# Shaping a minibinder for a Rhizobiaceae methyltransferase

A helical tyrosine stands out at this site, beside a hydrophobic patch and a glycine-rich loop. It belongs to the target, a protein-L-isoaspartate O-methyltransferase family protein from Rhizobiaceae, against which a 65-residue minibinder lays its first two helices. All structures and outcomes here are computed, and none has been confirmed by experiment.

Target sequence: MTDLINVGSGDVVLEIGTGSGYQAAVLSPIATKVYSIEIIPDLGKRAAARLAEFRFDNVEVKVGDGYHGWPAHAPFDGIVVTAAASHIPPPLIEQLAKGGRMVVPVGGPFGTQVEKRGDGSITTRQLLPVSFVPLRGGRTR

Starting binder: MDMYLYRQLNFARMFIMSAKRKGRDVSKMLEIYEDMAEDLKESSNPEEIEIIEKALEKLREFVAQ

Predicted structure:
Amino acid sequence: MTDLINVGSGDVVLEIGTGSGYQAAVLSPIATKVYSIEIIPDLGKRAAARLAEFRFDNVEVKVGDGYHGWPAHAPFDGIVVTAAASHIPPPLIEQLAKGGRMVVPVGGPFGTQVEKRGDGSITTRQLLPVSFVPLRGGRTR
Amino acid sequence: MDMYLYRQLNFARMFIMSAKRKGRDVSKMLEIYEDMAEDLKESSNPEEIEIIEKALEKLREFVAQ
């Protein structure tokens, strides 16, 4: 339950929402390749430059709309969506490899994990609060 | 607090724990996580900083075994 995506030797990962590049950098040491998509051009360009400067050479950033994924490099063993989403994008499900897992911020306050099984079928589960560091807004003082 | 960076920090924590359980060296990932936590603190109040610090402490304990 604690493995959000199956990232291992030989794994190819897609990230939707590059942001400043921190998460792609965290994934870089444990994946064979990280593809990351950022919809805000200047943000994506700065993140790509930063990742190259610090020698995360297996990370590739594209500026674009992540809803459609990145078909040219599909399938992905893991997909991480940190950008806001109203539903699970069907193209990302299609581009998920058999045995692969995706996390996406839909279906509750903590998001949803999707797994594609060997037969191509999909299972989903809501992520539990213990999967994230909770904000406790003053009550724990 | 920057809620986007906070969400990324939470995912990063899970990635590090998962890699550690699989027997991988997570020292580089932990360095990056620590940088993320410092950046997040810059937009955080004292109560939020305490939460970030405790999460980092527990992750360090988990990784240290």
């Amino acid at each position: 339950m604690t493995d959000l995506i199956n990232v291992g030797s030989g794994d190819v990962v897609l990230e939707i929402g590059t942001g400043s590049g921190y998460q792609a950098a965290v994934l870089s040491p444990i994946a064979t390749k990280v593809y990351s998509i950022e919809i805000i051009p200047d943000l994506g360009k700065r993140a790509a430059a930063r990742l190259a400067e610090f020698r995360f050479d297996n990370v590739e950033v594209k500026v674009g709309d992540g809803y459609h994924g990145w078909p040219a490099h599909a399938p992905f063993d893991g997909i991480v969506v940190t950008a806001a989403a109203s539903h699970i994008p069907p193209p990302l499900i299609e581009q998920l490899a058999k045995g692969g897992r995706m996390v996406v911020p839909v279906g509750g306050p903590f998001g949803t994990q999707v797994e594609k099984r060997g037969d191509g079928s999909i299972t989903t589960r809501q992520l539990l609060p213990v999967s994230f560091v909770p904000l406790r807004g003053g009550r724990t003082r | 607090m920057d809620m986007y960076l906070y969400r990324q920090l939470n995912f990063a924590r899970m990635f590090i724990m998962s890699a550690k359980r699989k027997g991988r060296d997570v020292s580089k990932m932990l360095e990056i996580y620590e940088d993320m936590a410092e950046d997040l603190k810059e937009s955080s109040n004292p109560e939020e900083i305490e939460i970030i610090e405790k999460a980092l402490e527990k992750l360090r304990e988990f990784v240290a075994q």

Each variant is made from the running best, initially the starting binder, and compared with it. Replacements are always in the binder.

## K to R at position 28

Problem: Would you keep this variant or drop it?

Solution: Either way; predicted binding hardly shifts, so the running best stands. In helix 2, lysine rests against target F56, whereas arginine finds no lasting partner. That contact appears dispensable.

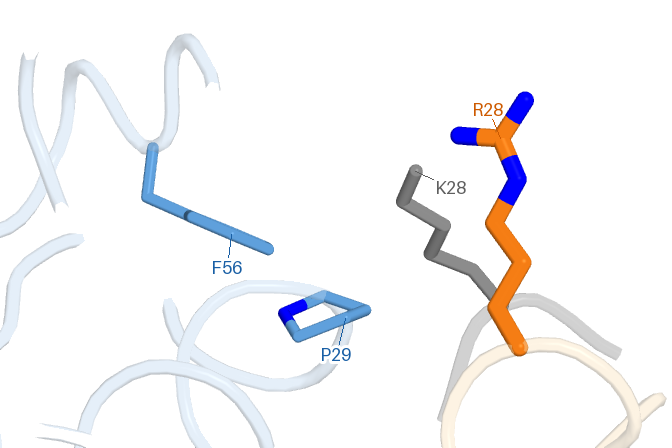
K to R at position 28, with the old side chain gray, the new one orange, and target P29 and F56 blue. The close-ups each come from a single predicted structure, whose polar contacts are dashed; some don't hold up in repeat predictions, and the text doesn't count them.

## F to Y at position 11

Problem: How would you summarise the consequence for binding?

Solution: Enhanced predicted binding, making this the running best. The helix 1 ring still meets target L4, V80, T82 and V103, and trades Q23 for F132. Tyrosine plausibly preserves the hydrophobic fit while offering a polar tip.

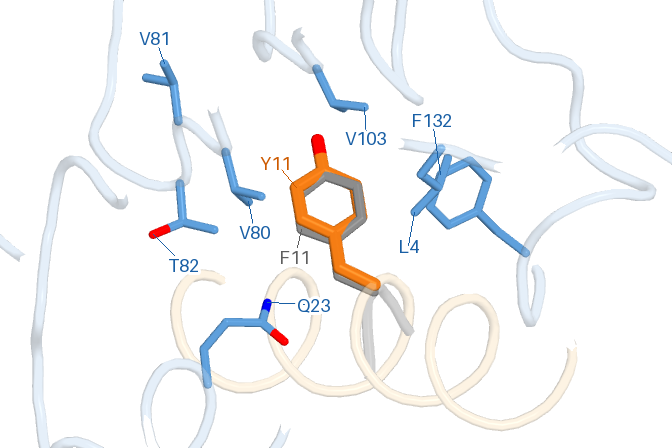
F to Y at position 11, with target L4, V80, T82, V103 and F132.

## R to K at position 13

Problem: Does this replacement leave binding intact?

Solution: Yes, essentially untouched in the prediction, and it is not carried forward. Arginine only grazes target S131 and V133, so little seems lost when lysine makes no stable contact.

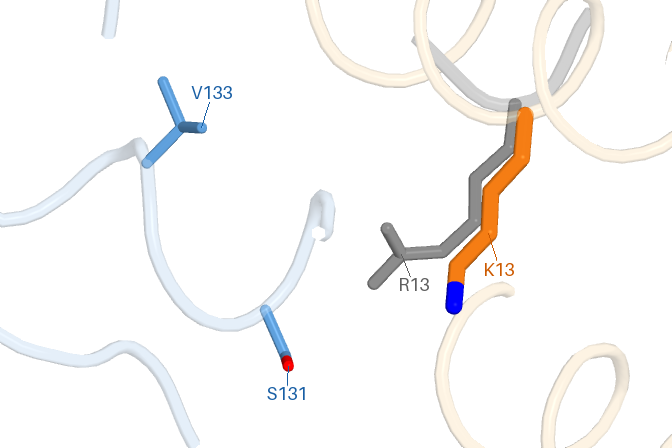
R to K at position 13, with target S131 and V133.

## L to A at position 5, A to D at position 12

Problem: Does this pair compromise recognition of the target?

Solution: Yes, predicted recognition is severely compromised. Position 5 loses target Y22, aspartate presses against target Q23 and V26, and the binder shifts. A charge beside valine is probably costly, though either replacement could be responsible.

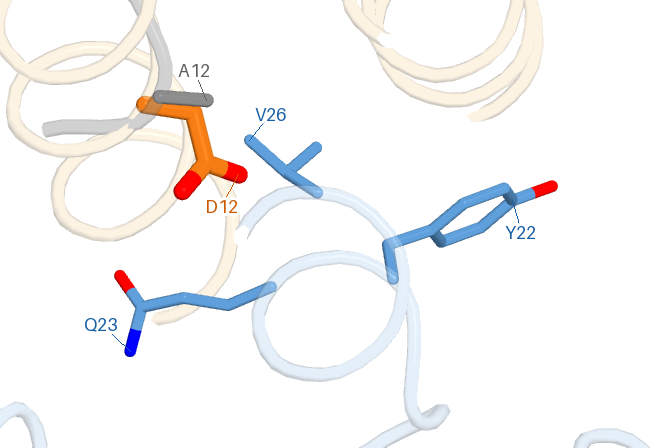
A to D at position 12, with target Y22, Q23 and V26.

## A to Y at position 12

Problem: Would you keep or drop this one?

Solution: Drop it; predicted binding suffers greatly. Alanine sits against target V26, and with tyrosine the binder cannot be placed reliably. The ring is probably too large for the space.

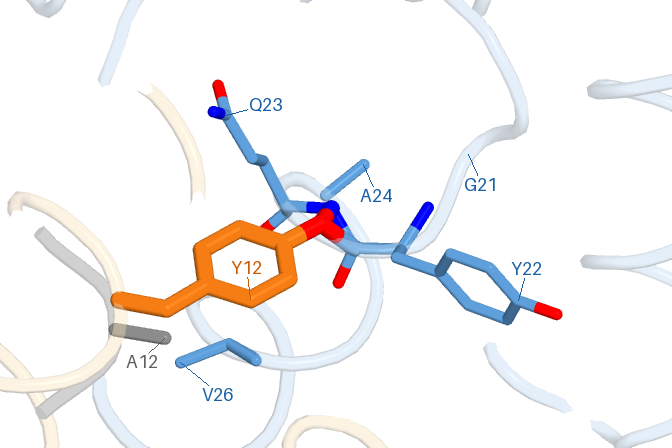
A to Y at position 12, with target Y22, Q23 and V26.

## R to V at position 7, E to F at position 48

Problem: What do these replacements mean for binding?

Solution: Reduced predicted binding. Valine gives up arginine's hydrogen bond to the target T82 backbone and only skims T82 and P105. Position 48, in helix 3, loses a faint contact with target L135. The two effects cannot be separated here.

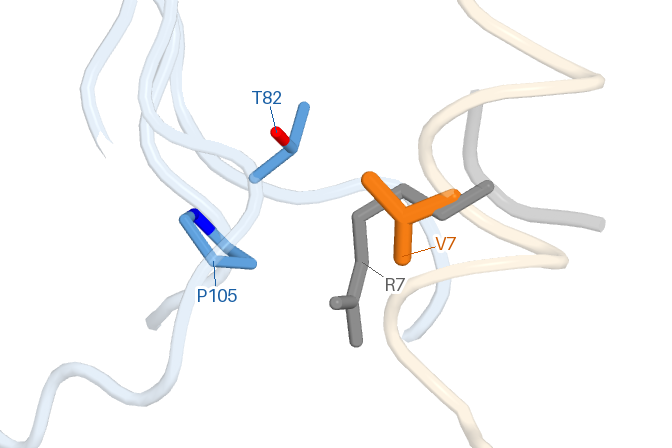
R to V at position 7, with target T82 and P105.

## A to M at position 12, R to H at position 24

Problem: Is binding intact after this pair?

Solution: No, modelled binding is badly impaired. Methionine extends beyond target V26 to Y22 and Q23, and the binder moves. The loop histidine keeps target I30, loses G8, and bonds to the backbone of P29 instead of I30. Crowding at position 12 would fit the earlier variants, but is not isolated.

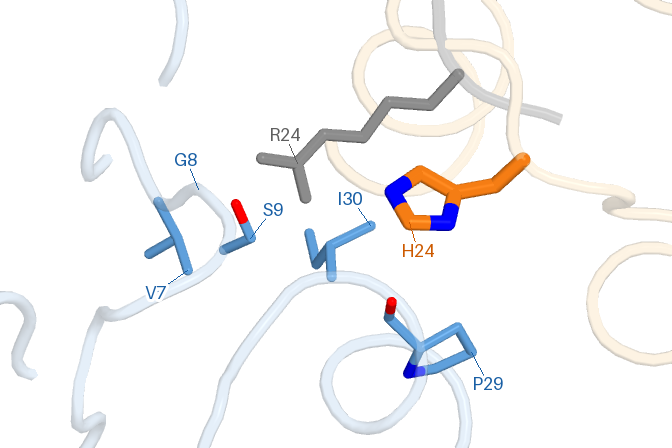
R to H at position 24, with target G8, P29 and I30.

## Y to F at position 6

Problem: Does this replacement compromise recognition?

Solution: No, predicted recognition is about the same, and the running best stays. Phenylalanine still lies against target V133 and L135, so tyrosine's hydrogen bond to the V133 backbone seems to add little.

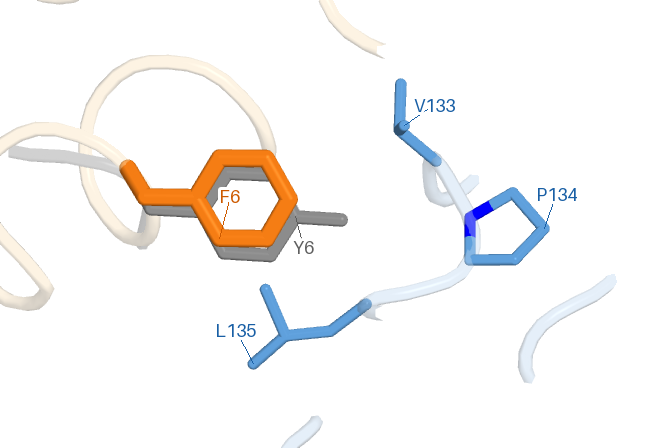
Y to F at position 6, with target V133, P134 and L135.

## Y to N at position 4

Problem: Should this variant be kept or dropped?

Solution: Keep it; predicted binding improves, and it becomes the running best. Tyrosine contacts target G17, G19 and T82, hydrogen bonding to T82 and the G17 backbone. Asparagine merely brushes target T82, A83 and A84. These contacts do not explain the gain.

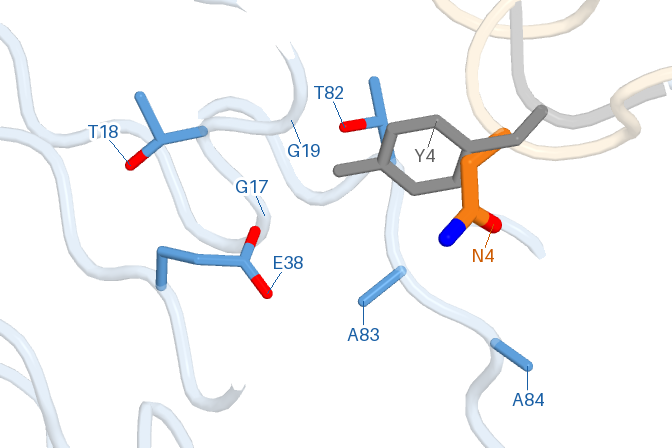
Y to N at position 4, with target G17, G19, T82, A83 and A84.

## Y to V at position 11, D to Y at position 35

Problem: How would you sum up the effect on binding?

Solution: Sharply reduced predicted binding. Valine reaches target L4 and Q23 but abandons V80, T82, V103 and F132, while position 35 settles more closely against target Y22. An underfilled pocket at position 11 is the likelier cause, though neither replacement is tested alone.

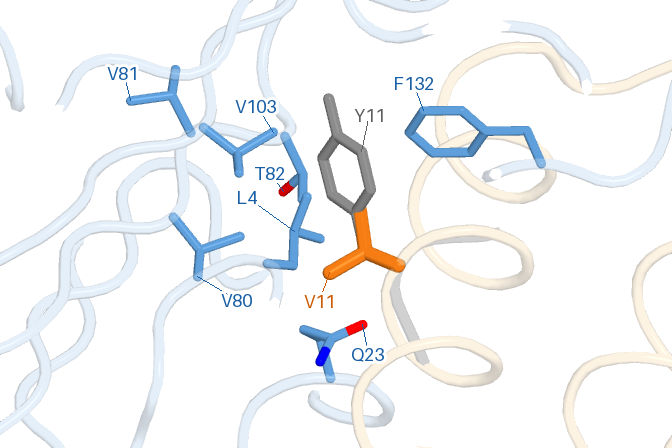
Y to V at position 11, with target L4, Q23, V80, V103 and F132.

## S to D at position 18

Problem: Does this variant leave binding intact?

Solution: No, it impairs predicted binding. Serine hydrogen bonds to target D3, whereas aspartate puts a like charge beside it, and binder R21 loses its salt bridge to that same residue. Repulsion is the probable reason.

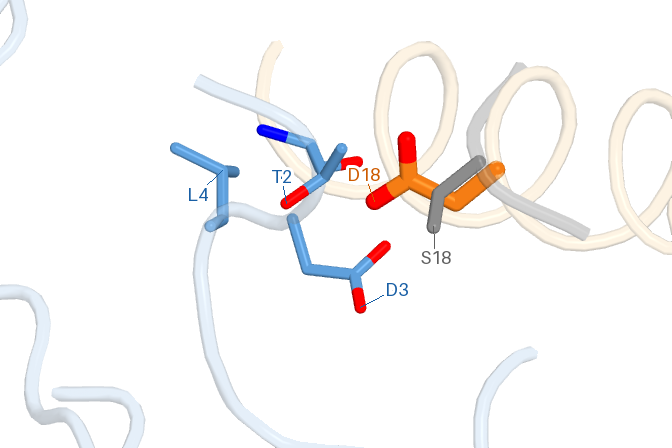
S to D at position 18, with target T2, D3 and L4.

## I to L at position 32

Problem: Is recognition compromised by this replacement?

Solution: Yes, computed recognition weakens. Leucine retains target A25, V26 and F56 but loses Y22, suggesting that isoleucine's branching suits this surface better.

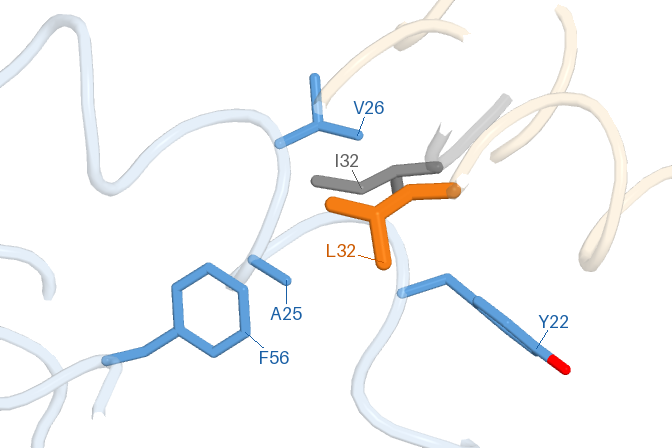
I to L at position 32, with target Y22, A25, V26 and F56.

## Q to F at position 8

Problem: Would you keep this replacement or drop it?

Solution: Drop it; predicted binding falls steeply. Glutamine hydrogen bonds to the backbone of target G17 and T18. Phenylalanine still touches target T82 but cannot supply those bonds, probably leaving the loop's polar groups unsatisfied.

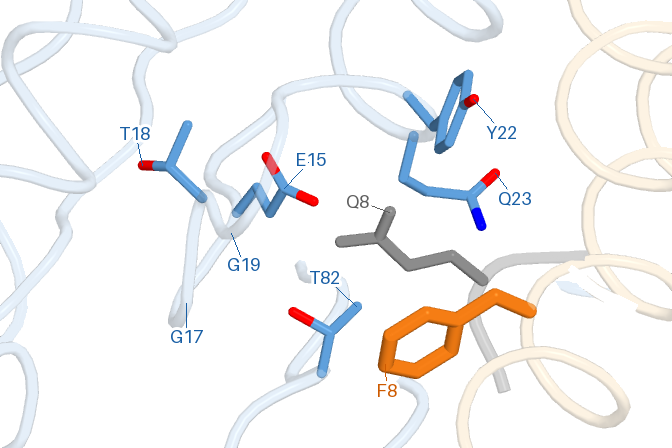
Q to F at position 8, with target G17, T18, Q23 and T82.

## N to Q at position 4, L to Y at position 9

Problem: What is this pair's consequence for binding?

Solution: Enhanced predicted binding, and both enter the running best. Glutamine, longer than asparagine, bonds to the target G17 backbone and leans on T82. Position 9 has no persistent target contact before or after. That points toward glutamine, but tyrosine may also contribute.

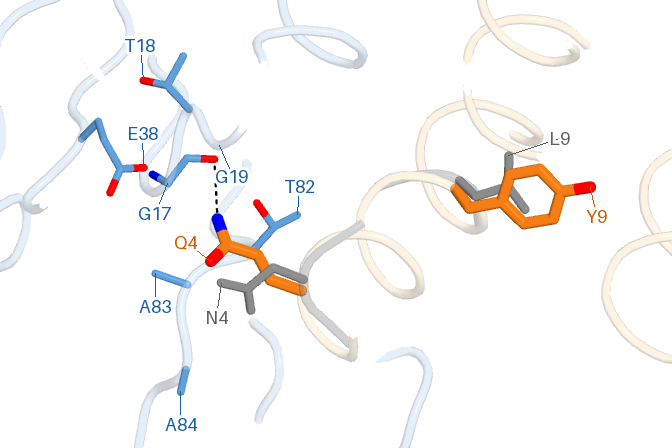
N to Q at position 4 and L to Y at position 9, with target G17, T82 and A83.

## Q to D at position 8, I to M at position 32

Problem: Does binding remain intact with these replacements?

Solution: No, predicted binding is heavily impaired. Aspartate loses the bonds to the target G17 and T18 backbone and sits near the negative target E15. Methionine loses target Y22 and V26. Both plausibly hurt.

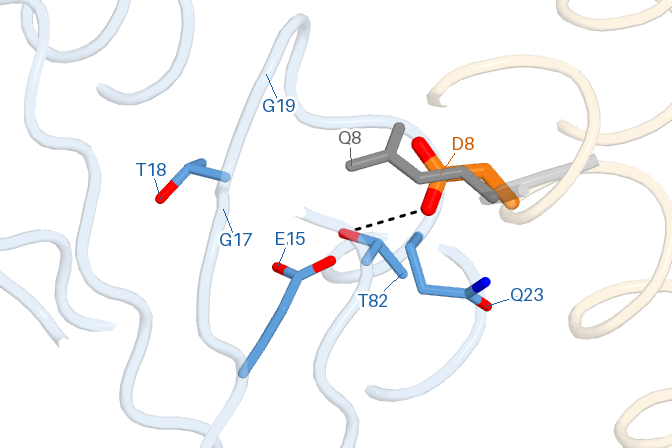
Q to D at position 8, with target E15, G17, T18 and T82.

## Q to E at position 4, A to P at position 19

Problem: Does this variant compromise recognition?

Solution: Yes, modelled recognition declines. Glutamate lies against target A83 and loses the bond to G17. Position 19 swaps a glancing contact with target I30 for one with target M1, and proline may distort helix 1. Either could explain the decline.

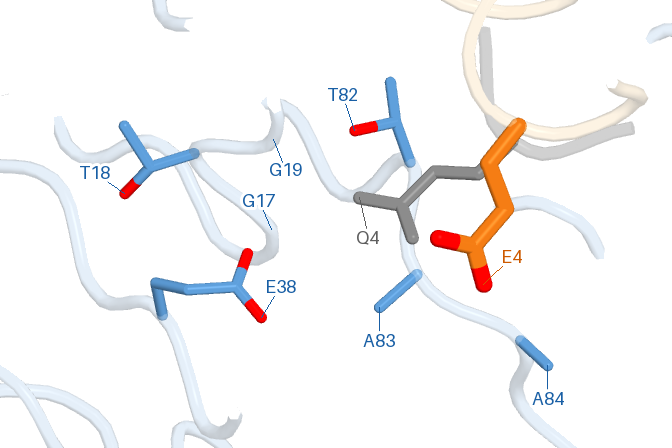
Q to E at position 4, with target G17, E38, T82 and A83.

## R to S at position 7

Problem: Is this variant one to keep or drop?

Solution: Either way; predicted binding barely moves, and the running best stands. Serine loses the bond to the target T82 backbone and the contact with P105. Those losses alone therefore seem unlikely to explain the earlier valine-containing variant.

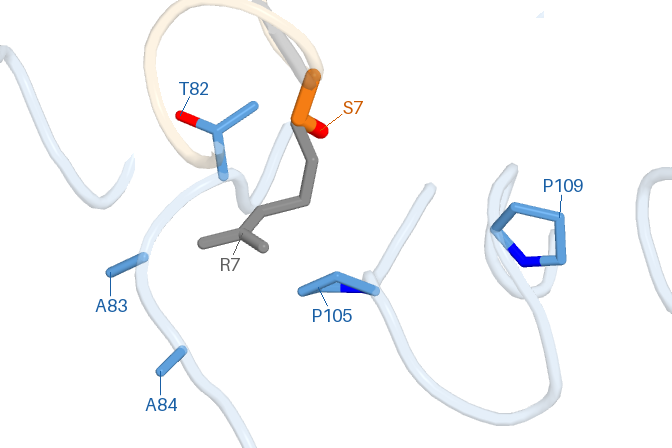
R to S at position 7, with target T82 and P105.

## The overall best

The best design carries Y to Q at position 4, L to Y at position 9 and F to Y at position 11. Its predicted binding is far better than the start's, and its interface is modelled with confidence.

Final binder: MDMQLYRQYNYARMFIMSAKRKGRDVSKMLEIYEDMAEDLKESSNPEEIEIIEKALEKLREFVAQ

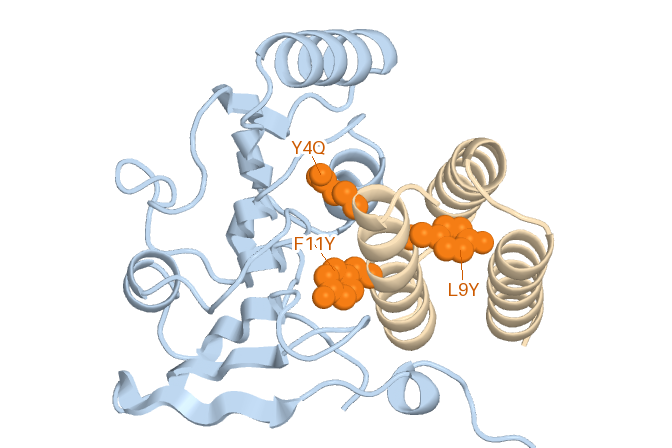
The final complex, with the target pale blue, the binder pale orange, and side chains that differ from the start as orange spheres.

## What this target wants

On helix 1, the predictions favor tyrosine at position 11, which fills the pocket around target L4, V80 and V103 and, in the final model, bonds to the target F110 backbone. They favor glutamine at position 8 for the target's glycine-rich loop, a neutral amide at 4, a small alanine at 12 against target V26, and serine at 18 beside target D3. Binder F15 also covers the hydrophobic patch, though it is never varied.

On helix 2, they favor isoleucine at position 32, which joins binder D35, M36 and D39 around target Y22. Binder positions 6, 7, 13 and 28 tolerate the single replacements tried.

The predictions argue against bulk at position 12, an aromatic ring at 8 and negative charge near target D3. Less certainly, because the evidence comes from paired replacements, they disfavor a small side chain at 11, acids at 4, 8 or 12, and proline within helix 1.